Scientist: Which surface does this minibinder cover on its target, DNA polymerase III subunit chi from Alphaproteobacteria?

The target sequence is MARVDFYHLTRDSAEAALAMLAGKALGAGQRMMVVSADPAQRSAISRRLWEAPGFLANGEAGGEDDARQPVLIGDAPGAANAAAIVALADGQWRDEALDFDRALLLFNEATIADARSCWRALGQQEKVERHYWSQDSSGRWREGP

The starting binder, 63 residues long, is MTRKEAKKESKKLLRKLKKLIVKFGGNISDEAKSVLRKIKKGEFTEELVEELREVIADYEAMV

Predicted complex (target, then binder):
């Protein structure tokens, strides 16, 4: 059973939402793989995590330290750091995300149409559990609209 | 040392510190957190550069 969480970015940037999500995952002793096709976004995410409260160590995939990274950042899903969680930061779904215990799809107005199509397609898969998250007026994340 | 010089040197040392932190599984010491907070606040001084060097040396001594 794979779990897919859909994070609807209406107030936070993907970088801000990931700082919160990675902070929770690492605090629970889990590792994360973060994926974006955009090198500028990957760099911005890395910077945001290093600056987060508590400071969240991370690095770009493809280096000799991949296996030690609490958060590994790259352009494709991978488990070189043994991550249980993959975060798709650019709103682009990747089927390899179903190989992880939990996938996080972060999407905004530019990618919402693709996220809706992904939601419907995953709903036809018996072994996939879908969850939708949104921000309330104070910016707090809650399940549901 | 000027602020511009301290900023340039601090950025070089920070890259090295980040690599060392990762080699220890991402464990960030209280001293490393103190330096990271100062960098986030933009407090680039000769004192910060020396603190960075000390924290790096502490990590290197654990190898």
């Amino acid at each position: 059973m794979a779990r897919v969480d859909f994070y609807h970015l209406t107030r936070d940037s993907a970088e801000a939402a990931l700082a919160m999500l990675a902070g929770k995952a690492l605090g629970a002793g889990q590792r994360m793989m973060v994926v974006s096709a955009d090198p500028a976004q990957r760099s911005a995410i890395s910077r945001r995590l290093w600056e987060a409260p508590g400071f969240l160590a991370n690095g770009e995939a493809g280096g000799e330290d991949d296996a030690r990274q609490p958060v590994l950042i790259g352009d494709a899903p991978g488990a070189a750091n043994a991550a249980a969680i993959v975060a798709l930061a650019d709103g682009q779904w990747r089927d390899e995300a179903l190989d992880f215990d939990r996938a996080l799809l972060l999407f905004n107005e530019a990618t919402i149409a693709d996220a809706r199509s992904c939601w419907r397609a995953l709903g036809q898969q018996e072994k996939v559990e879908r969850h939708y998250w949104s921000q309330d007026s104070s910016g707090r994340w809650r399940e549901g609209p | 040392m000027t602020r511009k010089e301290a900023k340039k040197e601090s950025k070089k040392l920070l890259r090295k510190l980040k690599k060392l932190i990762v080699k220890f599984g991402g464990n960030i010491s209280d001293e490393a957190k103190s330096v990271l907070r100062k960098i986030k606040k933009g407090e680039f001084t000769e004192e910060l550069v020396e603190e960075l060097r000390e924290v790096i040396a502490d990590y290197e001594a654990m190898v």

Colleague: It covers two aromatic side chains and a polar stretch. From the binder's first helix, Lys18 and Ile21 lie against target Trp50, while Val22 meets target Asp65, Arg68 and Gln69. Ile28 in the binder's loop and Lys33, Leu36 and Arg37 in its second helix gather around target Phe55. Binder Lys40 hydrogen-bonds to the backbone of target Glu51. None of these binders has been made or assayed, so structures and outcomes alike are predictions.

Scientist: What does the first round, K18M/V22A, do?

Colleague: Computed binding goes down sharply, and no reliable pose emerges. Methionine removes a charge beside target Trp50, and alanine offers the polar stretch less surface, so either mutation could be responsible. The starting design remains the baseline.

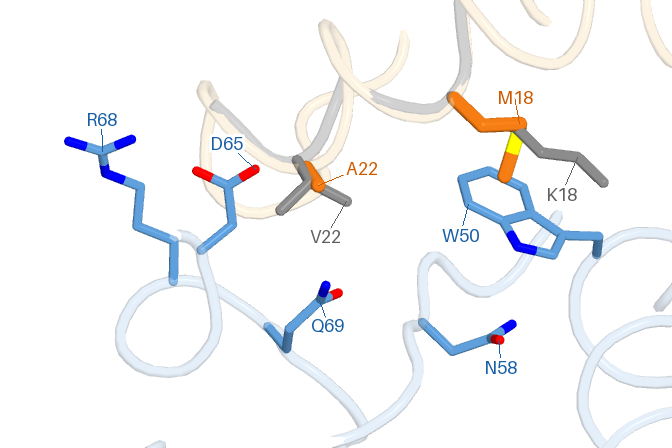
K18M/V22A overlaid on the earlier pose near target Trp50, Asp65, Arg68 and Gln69, with old side chains gray, new ones orange and target residues blue. Throughout, dashed lines are the polar contacts of just the one model drawn; some don't hold up in repeat predictions, and the text doesn't count them.

Scientist: How about K18R/G25E?

Colleague: That pair is predicted to be highly advantageous and becomes the baseline. Arg18 still rests on target Trp50. In the binder's loop, Gly25 only grazes target Arg68 and Pro70, whereas Glu25 forms a salt bridge with target Arg31. Binder Val22 trades target Arg68 for Trp50, and binder Lys23 pairs with target Asp65, though close to the like charge of Arg68. The new charge pairs plausibly help, but neither mutation can be credited alone.

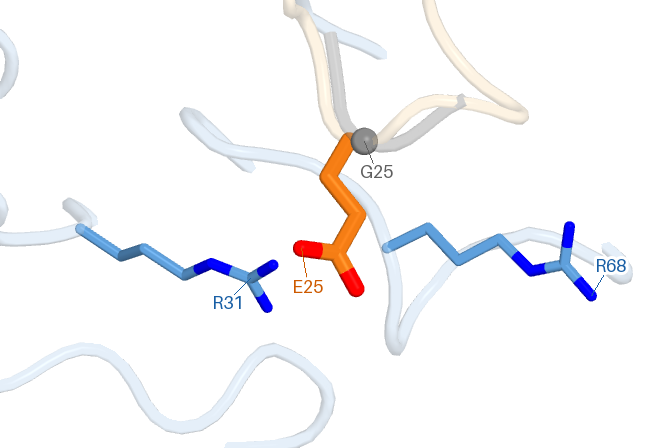
G25E beside target Arg31 and Arg68.

Scientist: What happens with I21N/L36G?

Colleague: It is expected to reduce affinity greatly, leaving no dependable pose. Ile21 and Leu36 supply hydrocarbon to target Trp50 and Phe55, respectively. A polar asparagine and a glycine would probably cover those rings poorly, and glycine may also loosen the second helix.

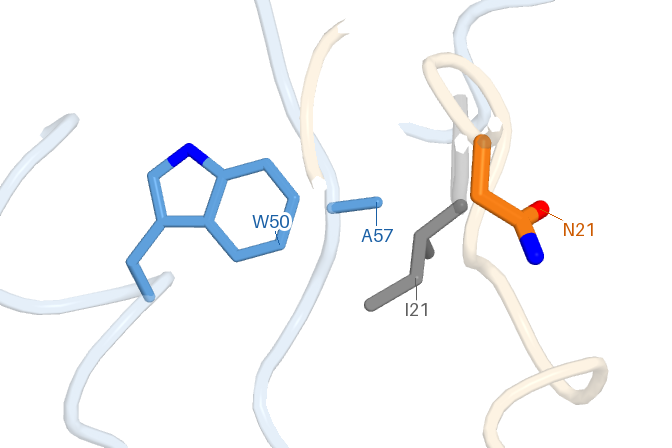
I21N overlaid on the earlier pose, with target Trp50 and Ala57.

Scientist: And two aromatics, V22W/R37Y?

Colleague: They are predicted to be severely damaging, and the binder's placement becomes uncertain. Tryptophan may be too large for Val22's place among target Trp50, Asp65 and Gln69, or tyrosine may replace Arg37 poorly against target Phe55.

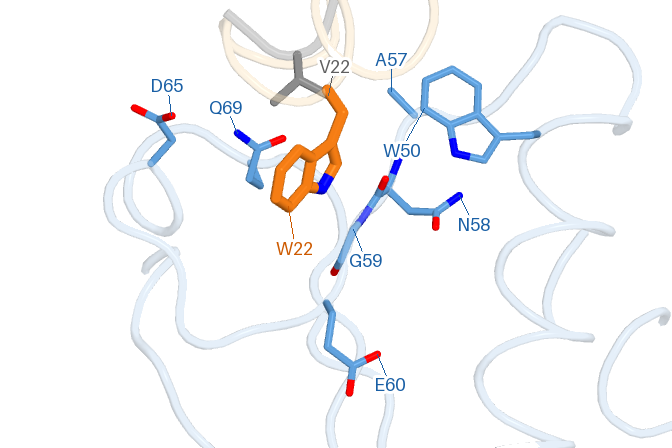
V22W among target Trp50, Asp65, Gln69 and their neighbors.

Scientist: Where does R18V/K33L land?

Colleague: Computed binding goes far down, without a credible complex. Short, branched valine may not reach target Trp50 as Arg18 does. Lys33 only brushes target Phe55 in the baseline, but its replacement could matter too.

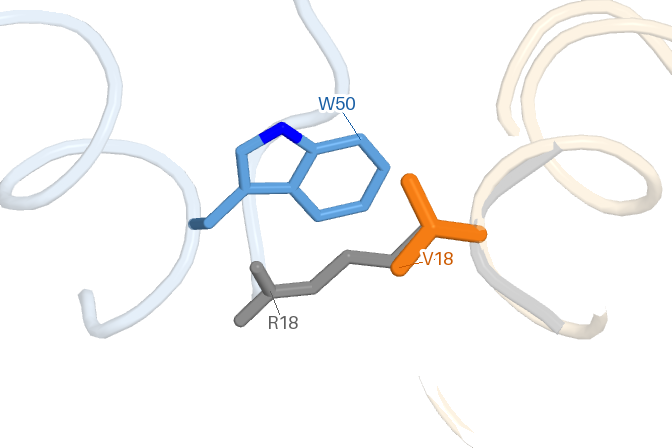
R18V superimposed on the earlier pose beside target Trp50.

Scientist: What comes of K23I/E25V?

Colleague: This round is expected to reduce affinity. Both salt bridges, to target Asp65 and Arg31, disappear. Val25 leans on target Arg68 and Ile23 scarcely reaches it, apparently a poor exchange for paired charges.

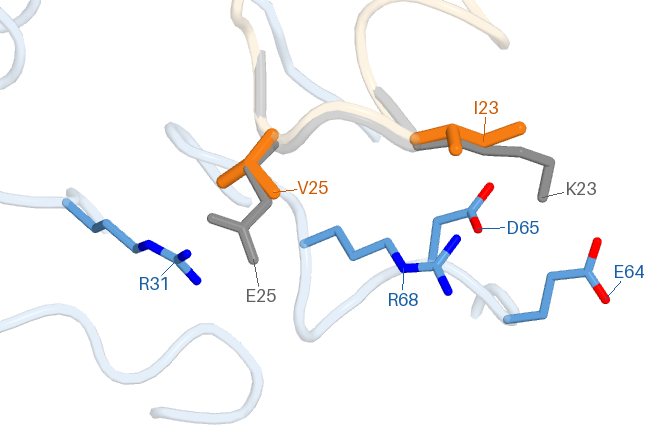
K23I/E25V with target Arg31, Glu64, Asp65 and Arg68.

Scientist: What about G26M, in the loop?

Colleague: That mutation alone is predicted to be very damaging, and no pose is trustworthy. Gly26 lightly touches target Ala57 and Pro70. There may be no room for a side chain, or the loop may need a backbone conformation that favors glycine.

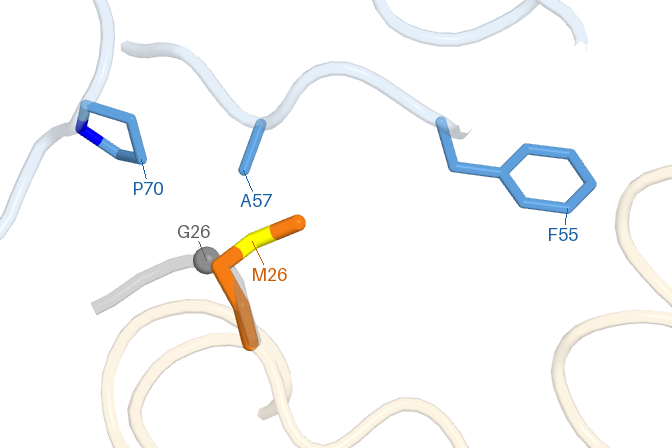
G26M near target Phe55, Ala57 and Pro70.

Scientist: And I28V, further along that loop?

Colleague: Computed binding goes up, so Val28 joins the baseline. Ile28 sits against target Phe55, while valine, one carbon smaller, just skims Gly54 and Phe55. Binder Lys23 also loses its bridge to target Asp65. These contacts don't explain the gain.

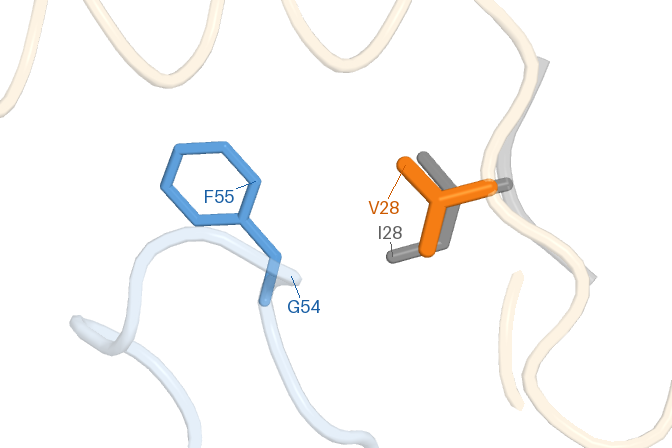
I28V beside target Gly54 and Phe55.

Scientist: How does G26A/L36E compare with that?

Colleague: It is expected to reduce affinity steeply, with no convincing pose. Glutamate puts a charge where Leu36 covers target Phe55, which is probably costly. Alanine also replaces the loop glycine near target Ala57 and Pro70, so there are two suspects.

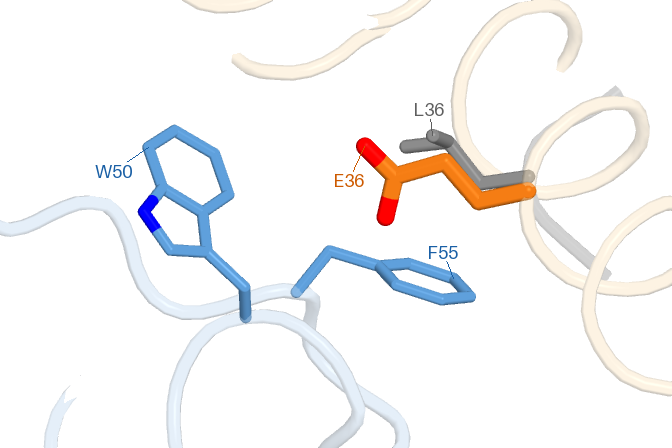
L36E overlaid on the earlier pose, with target Trp50 and Phe55.

Scientist: What is the prediction for G26L/R37K?

Colleague: Computed binding drops heavily, and the binder has no settled position. Lysine keeps Arg37's charge, though it may meet target Phe55 differently. Leucine could pose the same problem as methionine at binder position 26, but this round doesn't isolate it.

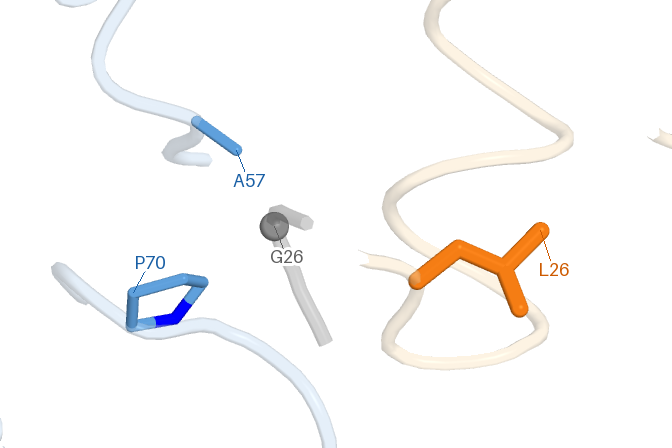
G26L placed on the earlier pose near target Ala57 and Pro70.

Scientist: And E25Y/L36V?

Colleague: The combination is predicted to be strongly damaging. Tyr25 lies against target Arg68, giving up the bridge to Arg31. Val36 still meets target Phe55, but that ring now contacts binder Leu14, Arg18 and Ile21 in place of Lys33 and Arg37. Either the lost charge or this rearrangement could be the cost.

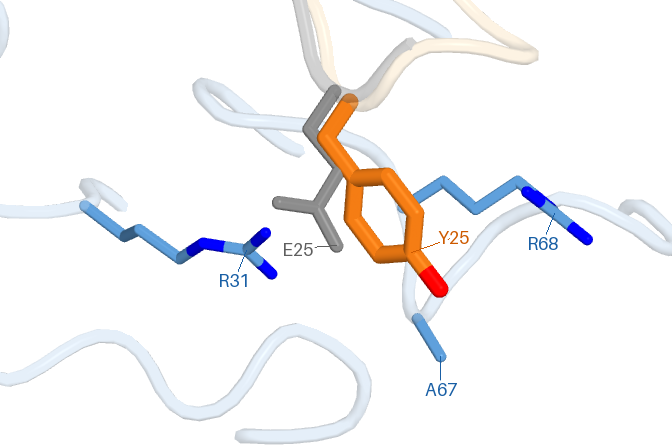
E25Y with target Arg31, Ala67 and Arg68.

Scientist: How does L36F/R37K fare?

Colleague: Computed binding goes down a long way. Both new side chains contact target Phe55, as the old ones do, and binder Lys23 even regains its bridge to target Asp65. The contacts leave this loss unexplained.

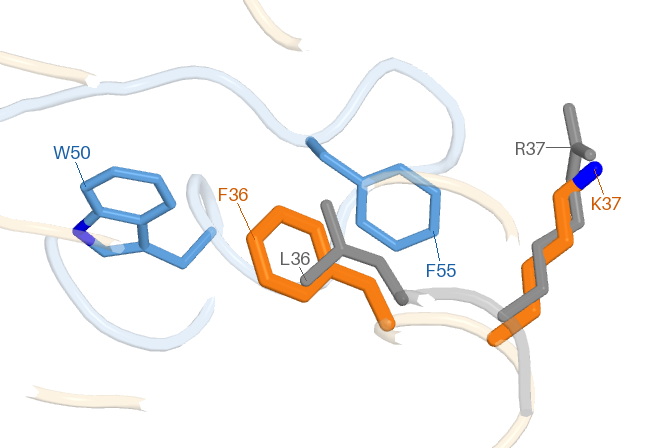
L36F/R37K beside target Trp50 and Phe55.

Scientist: What does F24A/V63L do?

Colleague: It is expected to enhance affinity, and both mutations enter the baseline. Position 24 ends the binder's first helix and position 63 ends its chain, and neither touches the target consistently, before or after. Binder Lys23 recovers its bridge to target Asp65, so the benefit may be indirect.

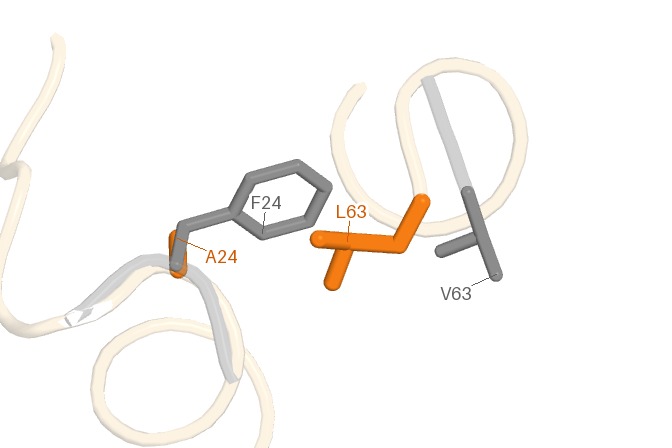
F24A/V63L, with no target residue close enough to draw.

Scientist: What about V22K?

Colleague: Lysine there is predicted to be highly damaging. It keeps Val22's contacts with target Trp50 and Gln69 and adds a backbone hydrogen bond to Gln69, but loses Asp65. Binder Glu25 also loses its bridge to target Arg31, suggesting that the longer side chain disturbs the fit nearby.

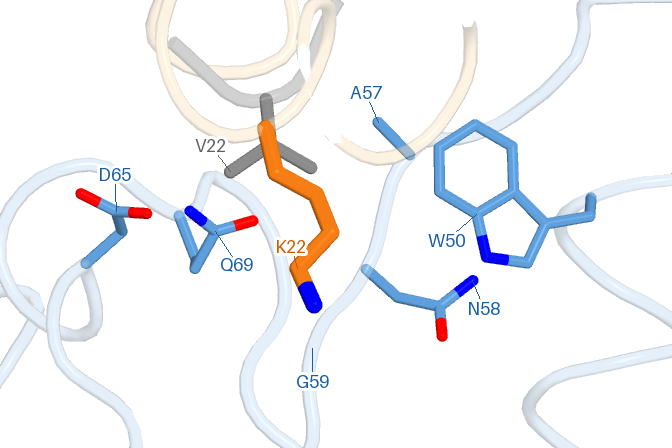
V22K among target Trp50, Asp65, Gln69 and adjacent residues.

Scientist: And lysine one position earlier, I21K?

Colleague: Computed binding plunges, and no reliable pose remains. This mutation isolates Ile21, whose branched hydrocarbon presumably suits target Trp50 much better than a flexible, charged side chain.

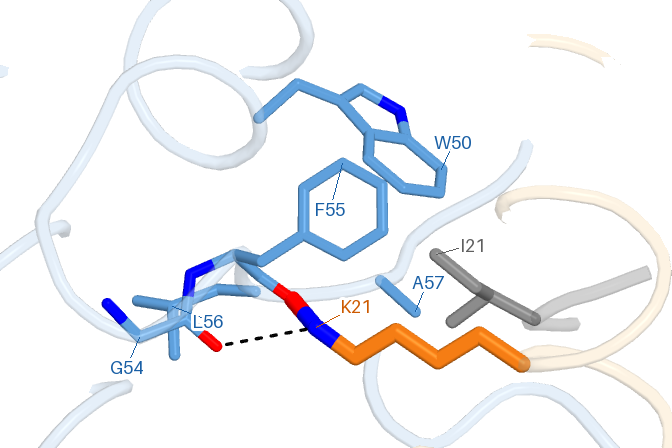
I21K near target Trp50, Phe55 and Ala57.

Scientist: What happens with I21L/E25V?

Colleague: That is expected to reduce affinity greatly, with the complex poorly defined. Leucine stays hydrophobic but changes the shape offered to target Trp50. Valine removes the charge of Glu25, which bridges to target Arg31 and rests on Arg68 in this baseline. Both may contribute.

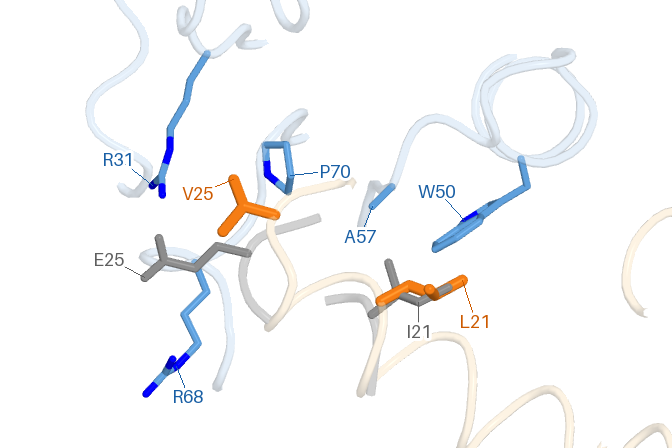
I21L/E25V with target Arg31, Trp50, Ala57, Arg68 and Pro70.

Scientist: And I21F/K23H?

Colleague: It is predicted to be severely damaging. Phe21 keeps the contact with target Trp50, while His23 hydrogen-bonds to target Asp65 in place of a salt bridge. Binder Glu25 leaves target Arg68, and binder Lys19 gains bridges to target Glu64 and Asp65. Those added charge pairs apparently cannot offset the other changes.

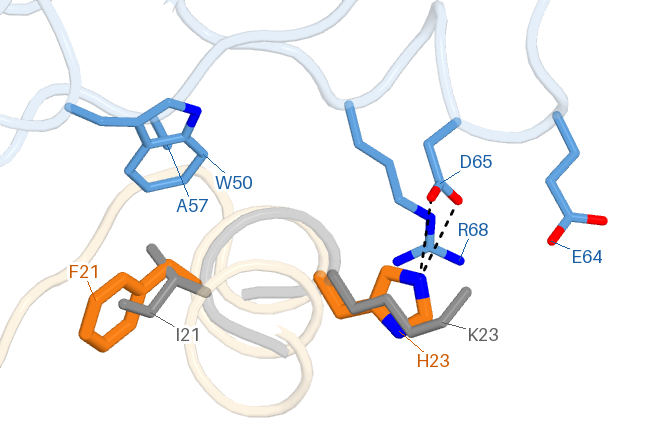
I21F/K23H near target Trp50, Glu64, Asp65 and Arg68.

Scientist: Which variant ranks highest overall?

Colleague: The one carrying K18R/F24A/G25E/I28V/V63L. Its computed binding is far better than the starting design's, and its interface is predicted with confidence.

Its sequence is MTRKEAKKESKKLLRKLRKLIVKAEGNVSDEAKSVLRKIKKGEFTEELVEELREVIADYEAML

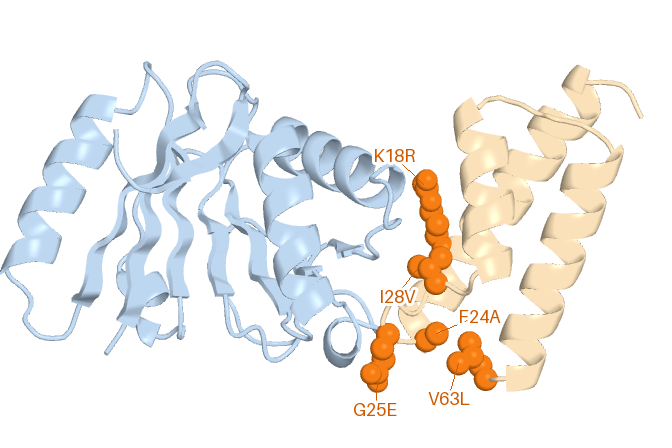
The whole final complex, with the target pale blue, the binder pale orange and side chains that differ from the start as orange spheres.

Scientist: So what does this target want from a binder?

Colleague: The predictions favor well-fitted cover for its two rings, with complementary charges alongside. For target Trp50, that means a long, positive Arg18 and the branched hydrophobic Ile21 and Val22. For target Phe55, it means Leu36 flanked by the long side chains of Lys33 and Arg37. Binder Glu25 and Lys23 pair with target Arg31 and Asp65, respectively, and binder Lys40 reaches the backbone of target Glu51. In the binder's loop, the predictions prefer glycine at 26 and valine over isoleucine at 28, while Ala24 and Leu63 are supported only as a pair.

The clearest things to avoid in the binder are lysine at 21 or 22 and methionine at 26. Paired mutations also argue, less directly, against removing the negative charge at 25 or reshaping 21, 22 and 36, even with other hydrophobic side chains.